Mutating a minibinder against archaeal ribosomal protein L6

The starting design is a 63-residue minibinder that lays two helices and an N-terminal loop against 50S ribosomal protein L6 from a Micrarchaeota archaeon. All structures here are computed, and each effect comes from comparing predicted interfaces, not from measurement.

Target sequence: MRDIRVVVDSSVRVEDNKVIIGDYELKFKGEGLRIWIENGELMVEAKNRAMINTVKRKVLNLLKGIKEPYRMELVARYLHFPIKLVYKDNVLEIQNFLGEKKPRYAKIPKGVKVEIKGQNIILSSPDKELLGQAYTNIKRAVFIREKDRRVFQDGIYKVIL

Starting design: GGPMYYESNEEFARDQLEDMLEFYREGFMSKEYVIEEFEIFREYLVEVGLEFLYDEYIAKVNQ

Computed backbone of the complex, before any changes:
Amino acid sequence: MRDIRVVVDSSVRVEDNKVIIGDYELKFKGEGLRIWIENGELMVEAKNRAMINTVKRKVLNLLKGIKEPYRMELVARYLHFPIKLVYKDNVLEIQNFLGEKKPRYAKIPKGVKVEIKGQNIILSSPDKELLGQAYTNIKRAVFIREKDRRVFQDGIYKVIL
Amino acid sequence: GGPMYYESNEEFARDQLEDMLEFYREGFMSKEYVIEEFEIFREYLVEVGLEFLYDEYIAKVNQ
Repeated sequence: MRDIRVVVDSSVRVEDNKVIIGDYELKFKGEGLRIWIENGELMVEAKNRAMINTVKRKVLNLLKGIKEPYRMELVARYLHFPIKLVYKDNVLEIQNFLGEKKPRYAKIPKGVKVEIKGQNIILSSPDKELLGQAYTNIKRAVFIREKDRRVFQDGIYKVIL
Repeated sequence: GGPMYYESNEEFARDQLEDMLEFYREGFMSKEYVIEEFEIFREYLVEVGLEFLYDEYIAKVNQ
């Protein structure tokens, strides 16, 4: 078994294999996995180093994200049918995608802040994985099936900054 | 942003797969999630005759 120590403050709690930081939580699963706090340090015992490193990385990412939230900017691109974006009740509504009469919808996890600026979507959260979830839900919602991608490039894309 | 035009289905597919792989490597997706996303994208890959890319990108995650 291997241990890796991460210095934590009083905002961090552990319940079984769940690490809780403020209003956010990380759940871990693994054979032989034990997580606890001892003398201001997060302690991890696991069967292999890869699991220990995964727990360490995810906890450090969340600690950093709580101090400075992670941010992602997306843009709705289209050729012929202007896309309209509406955000309400944790759902991103994507109207007029490819001229379709029925809107496309993406659920946005609680803990992700959403700001709509025209064709741009700004997502932010202390939790990288919640942002990842939001992004993949959006990409799934605008996935184009059974069409030639050389012609149909409409979609929602990351803005590279 | 992203490209305004893809010259082939393979160019599009690789761009999408690289985007997912980058997200995984940067910590926005767990290993479990990115594999699930590759599996979902596999339906498209089969459709356009590019299923070999699924095997290629699964291997990159399992390194």

The binder's first helix presents D19 and F23 around target Y135, and the loop after it sets F28 against target M72, K128 and L131. The second helix pairs E37 with target R140 and brings F41 and Y44 onto target F143. The N-terminal loop reaches target R77 and Q153.

In the first round, E7→D with E47→V appears to impair binding. Position 7, in the N-terminal loop, only grazes target R150 either way, and position 47, in the second helix, trades a glancing contact with target E146 for one with R145. Binder Y6 also slips off target Q153, but these small shifts do not really explain the result. The starting design remains the current lead.

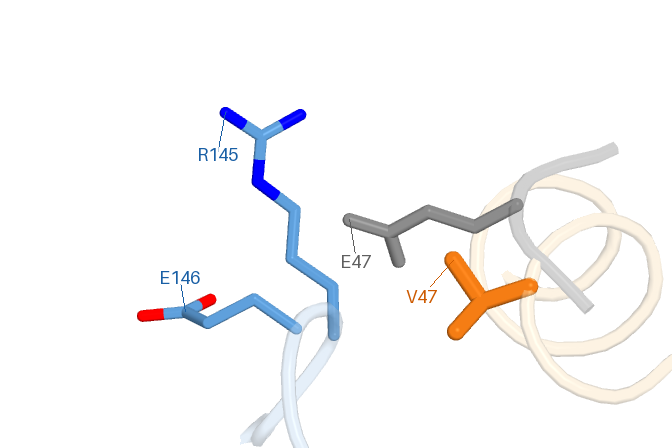
E47→V beside target R145 and E146, with the old side chain gray, the new one orange and target residues blue. Dashes in these pictures mark polar contacts in a single prediction; a bond that most other predictions lack is treated as absent in the text.

The combination N9→D, Q16→R and F28→Y enhances predicted affinity, and all three are carried forward. In the first helix, D9 gives up a marginal contact, while R16 replaces a hydrogen bond to target K139 with packing against K139 and F143. The long arginine stem may compensate for bringing like charges together. Y28 keeps the old ring's partners. No single mutation can take the credit.

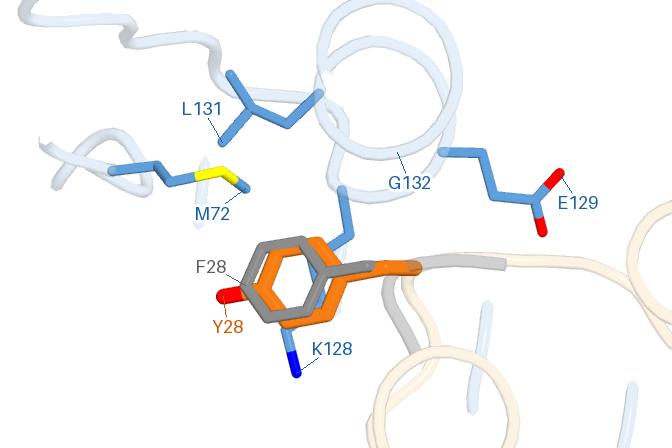
F28→Y with target M72, K128, E129, L131 and G132.

Compared with the current lead, M4→F, Y33→F and Y44→F together are predicted to reduce affinity sharply. F4 adds target Y157 but loses its backbone hydrogen bond to Q153, and binder Y5 no longer packs there. In the second helix, F33 cannot hydrogen-bond to target T136, and F44 keeps target F143 but leaves R149. The cost cannot be assigned among these losses.

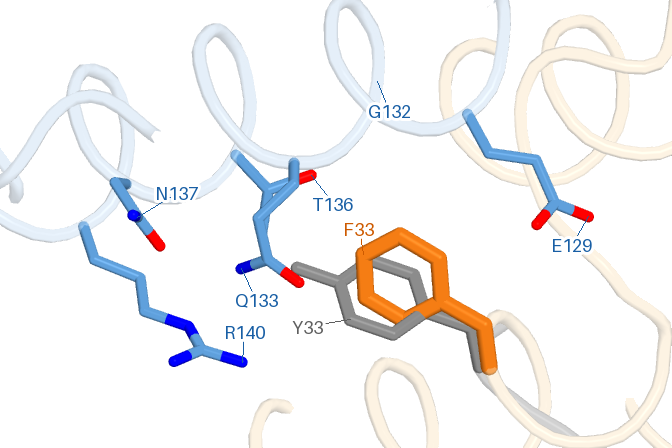
Y33→F with target Q133, T136 and nearby residues.

G27→D with Y44→R appears to have no real effect on predicted binding. D27, in the loop between the helices, gains a salt bridge to target R57 and a hydrogen bond to N61. R44 abandons the tyrosine's packing on target F143 and R149 and puts a positive charge near the latter. A gain and a loss may be cancelling, and neither mutation is kept.

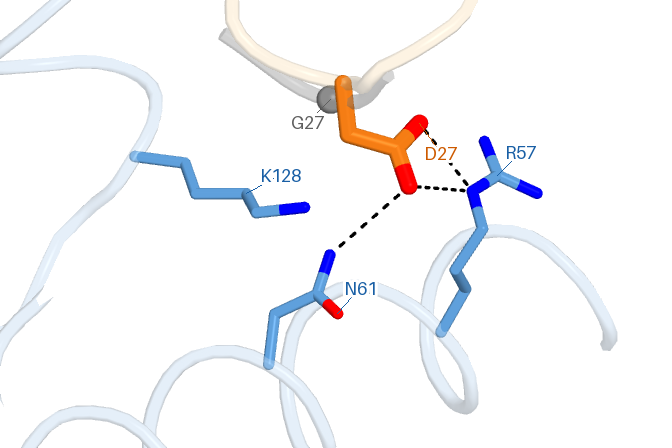
G27→D with target R57, N61 and K128.

The Y5→F and E37→S substitutions greatly reduce predicted affinity. The variant cannot be placed reliably, so I can only point to the old contacts. Y5 lay against target Q153, and E37 rested on target T136 while pairing with R140. Serine is too short and lacks the charge for that salt bridge, which makes it the likelier culprit.

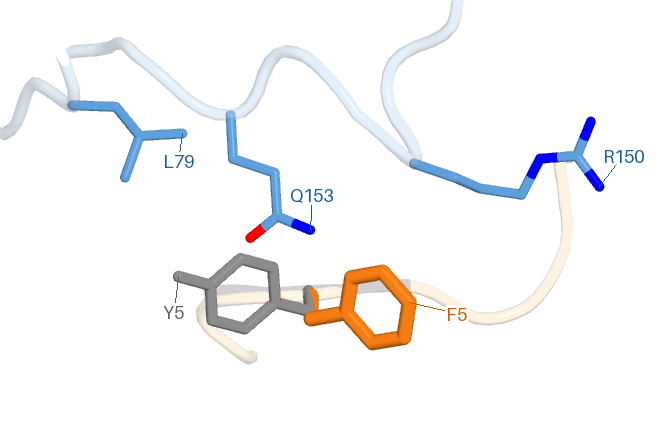
Y5→F with target L79, R150 and Q153.

M20→W, E26→N and Y33→F, set against the current lead, are predicted to weaken binding severely, again with no trustworthy pose. M20 had no stable target partner, though tryptophan might crowd the binder's own helices. E26 bonded to target K128 through its backbone, and Y33 to target T136. Their separate effects are unresolved.

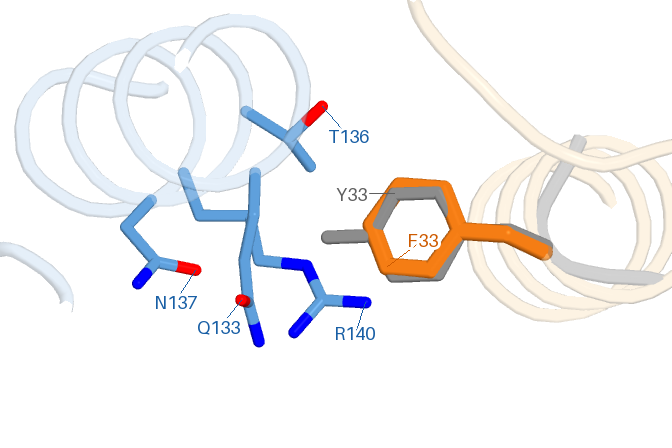
Y33→F with target Q133, T136, N137 and R140.

Making M4→K, Y5→K and Y28→E appears to impair binding badly, and the binding mode becomes uncertain. Three side chains that packed against the target all become charged. Plausibly the lysines are unwelcome near target R77 and R150, while glutamate is a poor substitute for a ring over target M72 and L131.

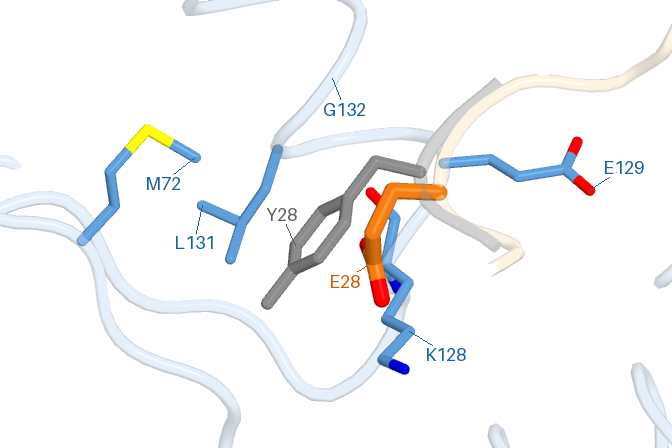
Y28→E laid onto the earlier design's pose, with target M72, K128, L131 and their neighbours.

The F12→W, G27→A and Y33→T substitutions lower modelled affinity by a wide margin. W12, in the first helix, still meets target F143 and R149, and A27 remains peripheral. The clearest loss is at T33, apparently too short to reach target Q133 and T136. A new salt bridge from binder E22 to target K158 does not rescue the variant.

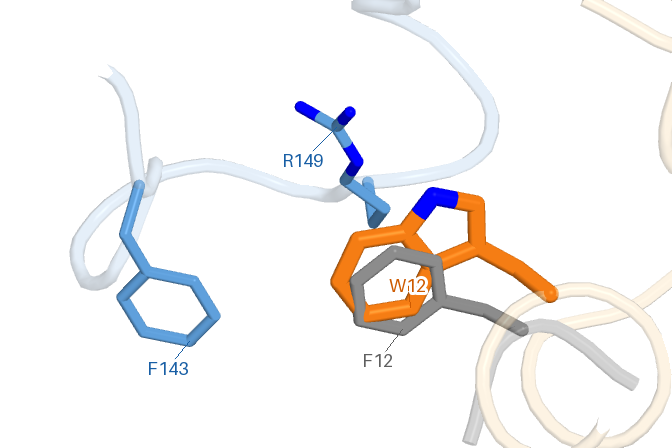
F12→W with target F143 and R149.

Relative to the current lead, M4→Y, Y6→V and E7→F are predicted to reduce affinity heavily, leaving no dependable pose. M4 had engaged target R77 and Q153, but the other two only brushed target R150. The old contacts say little about so large a drop, though the N-terminal loop may be changing shape.

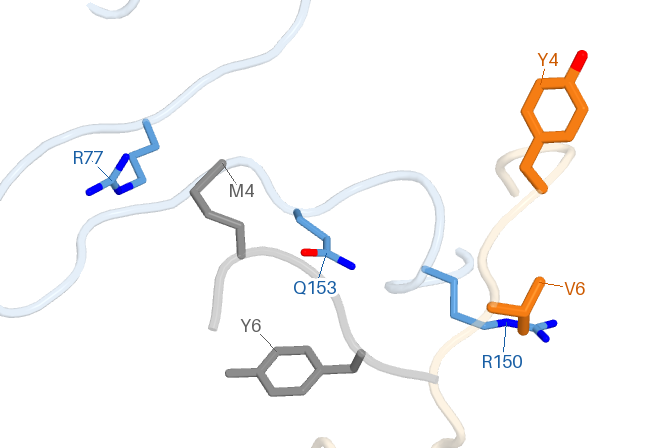
M4→Y and Y6→V laid onto the earlier design's pose, with target R77, R150 and Q153.

S8→G, F12→D and F23→Y together appear to be very damaging to binding, and the complex is poorly defined. S8 was marginal, but F12 covered target F143 and R149, and F23 sat among target M72, G132, Y135 and K158. Aspartate removes one nonpolar surface, and tyrosine adds a hydroxyl to the other, where there may be little room.

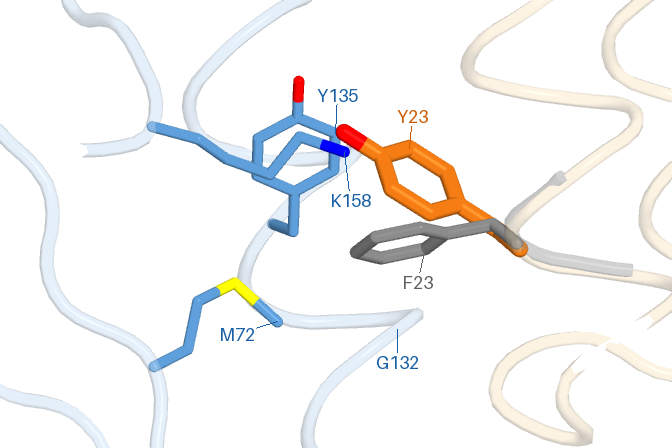
F23→Y laid onto the earlier design's pose, with target M72, G132, Y135 and K158.

The F23→L substitution enhances predicted affinity and joins the current lead. Leucine keeps target Y135 while giving up M72, G132 and K158, so the gain is not from more contact. Perhaps a smaller hydrophobic side chain lets the first helix settle more comfortably, which would also fit the result with tyrosine.

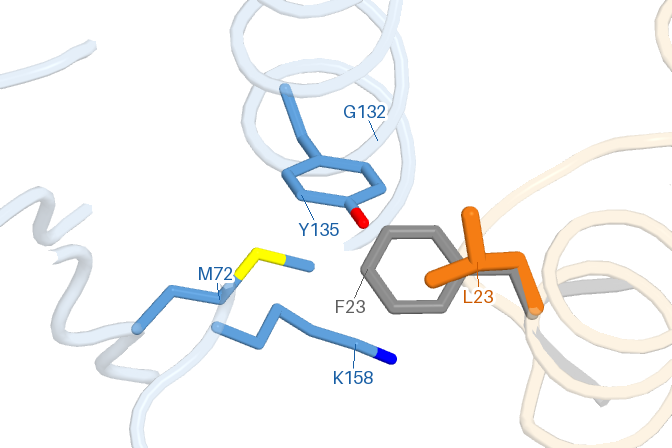
F23→L with target M72, G132, Y135 and K158.

Y28→K, compared with the current lead, is predicted to reduce affinity drastically, and no convincing pose survives. Here the mutation stands alone. The ring had covered target M72, K128 and L131, and lysine offers less nonpolar surface while adding a positive charge near K128. Since the variant with glutamate also fared badly, I infer that the ring matters.

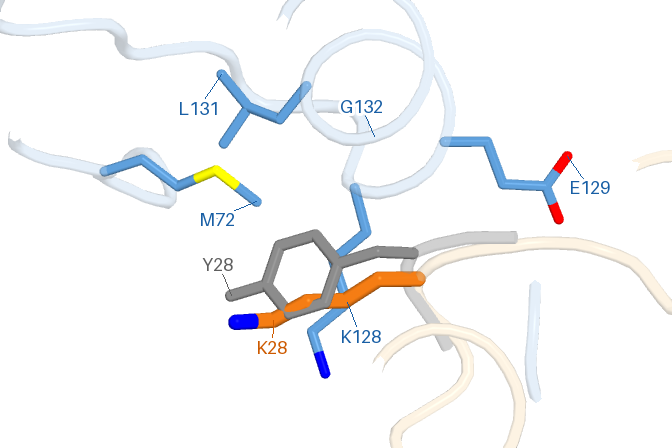
Y28→K laid onto the earlier design's pose, with target M72, K128, L131 and their neighbours.

M4→F on its own appears to leave binding about unchanged and is not adopted. The methionine now packs only on target R77, and phenylalanine keeps that while adding Q153. At least in this background, the position accepts either hydrophobic side chain.

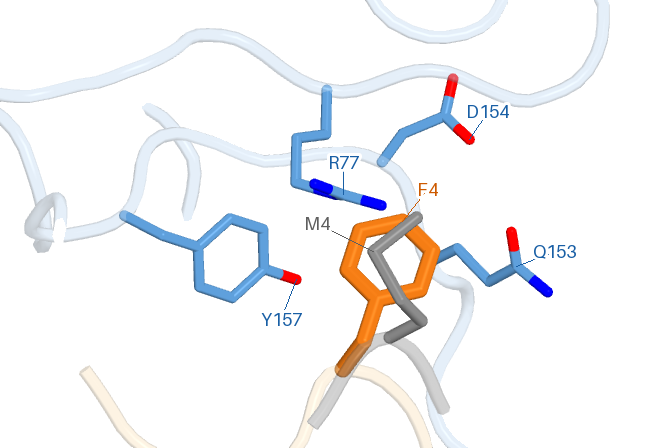
M4→F with target R77, Q153, D154 and Y157.

The Y5→E and F12→M pair is roughly neutral for predicted affinity, so the current lead stands. E5 only skims target Q153, and M12 keeps target F143 but loses R149. Meanwhile binder R16 gains a hydrogen bond to the backbone of target K139 and packs against F143, which may offset those losses.

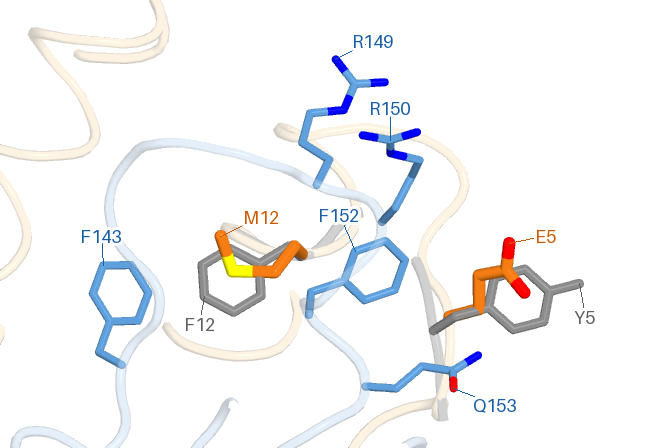
Y5→E and F12→M with target F143, R149, Q153 and nearby residues.

Against the current lead, F12→Y, D19→E and E26→Y are predicted to reduce affinity substantially. Y12 keeps target R149 but leaves F143. E19 still hydrogen-bonds to target Y135 but loses the salt bridge to K158, perhaps because the longer chain misplaces the carboxylate. Y26 keeps the backbone bond to target K128 but sheds a negative charge. Any of these could contribute.

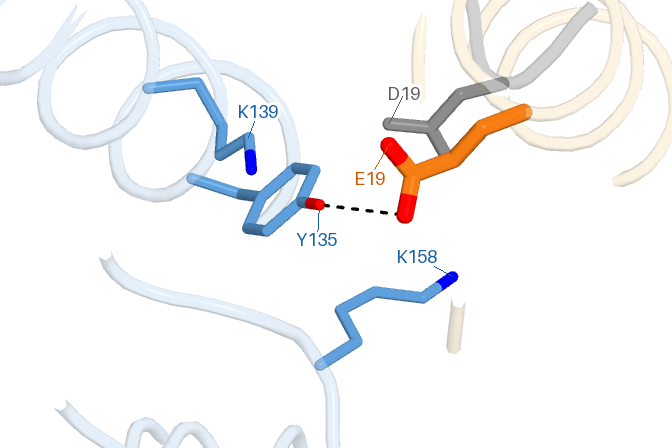
D19→E with target Y135, K139 and K158.

Y5→F with Y33→F appears to improve binding, and the pair enters the current lead. F5 adds target R150 to its contact with Q153. F33 rests on both target Q133 and T136, where the tyrosine had by now kept only Q133. Binder P3 also settles onto target R77 and Y157. Both mutations appeared earlier in poor variants, which suggests that their companions or the older background were responsible.

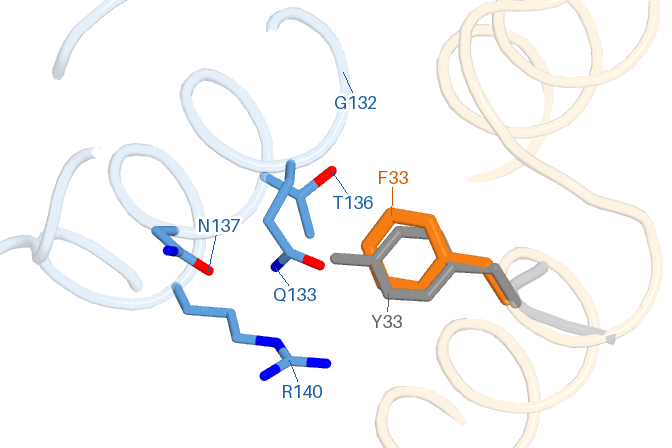
Y33→F with target Q133, T136 and surrounding residues.

The E26→W substitution strongly reduces predicted affinity. The backbone hydrogen bond to target K128 persists, and the only visible loss is binder P3 leaving target Y157, so contacts explain little. Asparagine, tyrosine and tryptophan here all occur in much poorer variants, and all remove a negative charge that may suit this basic part of the target.

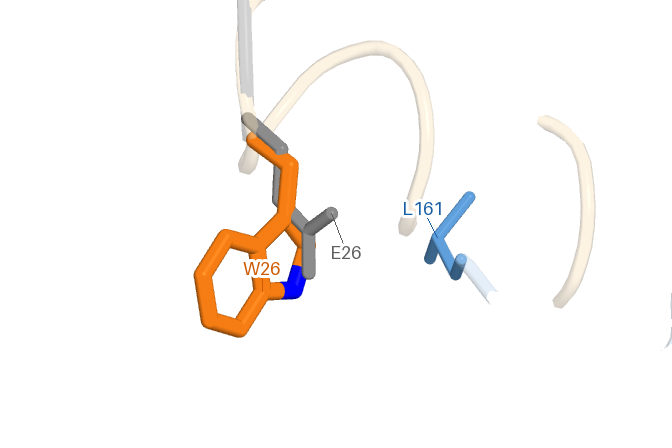
E26→W with target L161.

Compared with the current lead, D19→K with Y28→E is predicted to weaken binding greatly, with no reliable placement. K19 puts a positive charge where aspartate paired with target K158, and E28 again removes the ring from target M72 and L131. Either could be enough.

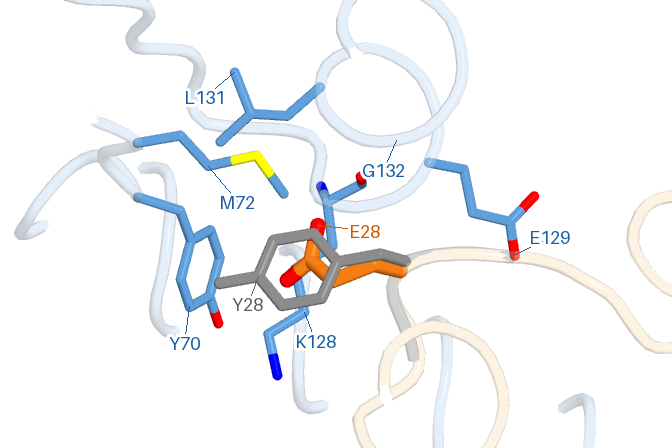
Y28→E laid onto the earlier design's pose, with target M72, K128, L131 and nearby residues.

G27→N appears to impair binding and is dropped. Asparagine only grazes target K128 and E129, without the salt bridge to R57 that aspartate made. Far away, binder M4 replaces P3 against target Y157. The contacts give no clear cause, but the loop may favor glycine's flexibility unless a side chain earns its place.

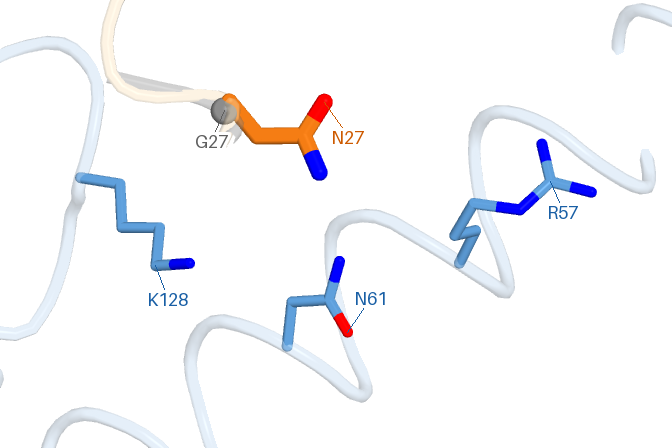
G27→N with target R57, N61 and K128.

The best design overall carries Y5→F, N9→D, Q16→R, F23→L, F28→Y and Y33→F. It is predicted to bind far better than the start, with a confidently modelled interface.

Final design: GGPMFYESDEEFARDRLEDMLELYREGYMSKEFVIEEFEIFREYLVEVGLEFLYDEYIAKVNQ

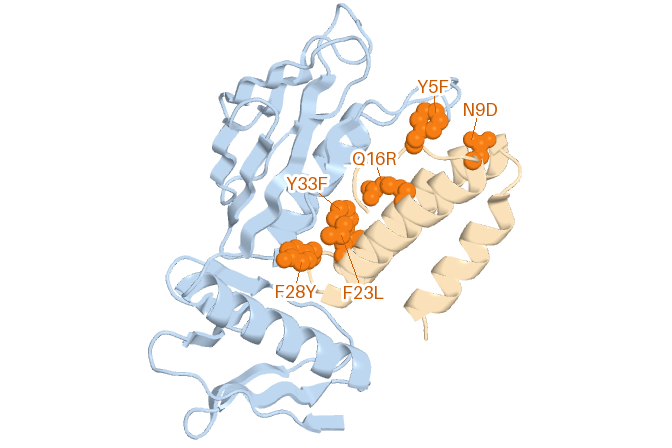
The final complex, with the target pale blue, the binder pale orange and the side chains that differ from the start as orange spheres.

For this target, the predictions favor nonpolar packing flanked by acidic side chains. The binder does best with an aromatic ring at 28 over target M72, K128 and L131, leucine at 23 against target Y135, and a ring at 33 on target Q133 and T136. Binder F12, F41 and Y44 cover target F143, with methionine apparently tolerable at 12, and binder R16 lies along target K139. Binder P3 and F5 hold the N-terminal loop to target R77, Y157, R150 and Q153.

Among the acids, the favored design pairs D19 with target K158, E37 with target R140 and E47 with target R145, and keeps E26 near target K128. The clearest things to avoid, each predicted to hurt when tried alone, are lysine at 28, tryptophan at 26 and asparagine at 27. Evidence from combined mutations also argues, less firmly, against glutamate at 28, changing D19, or shortening the side chains at 33 and 37.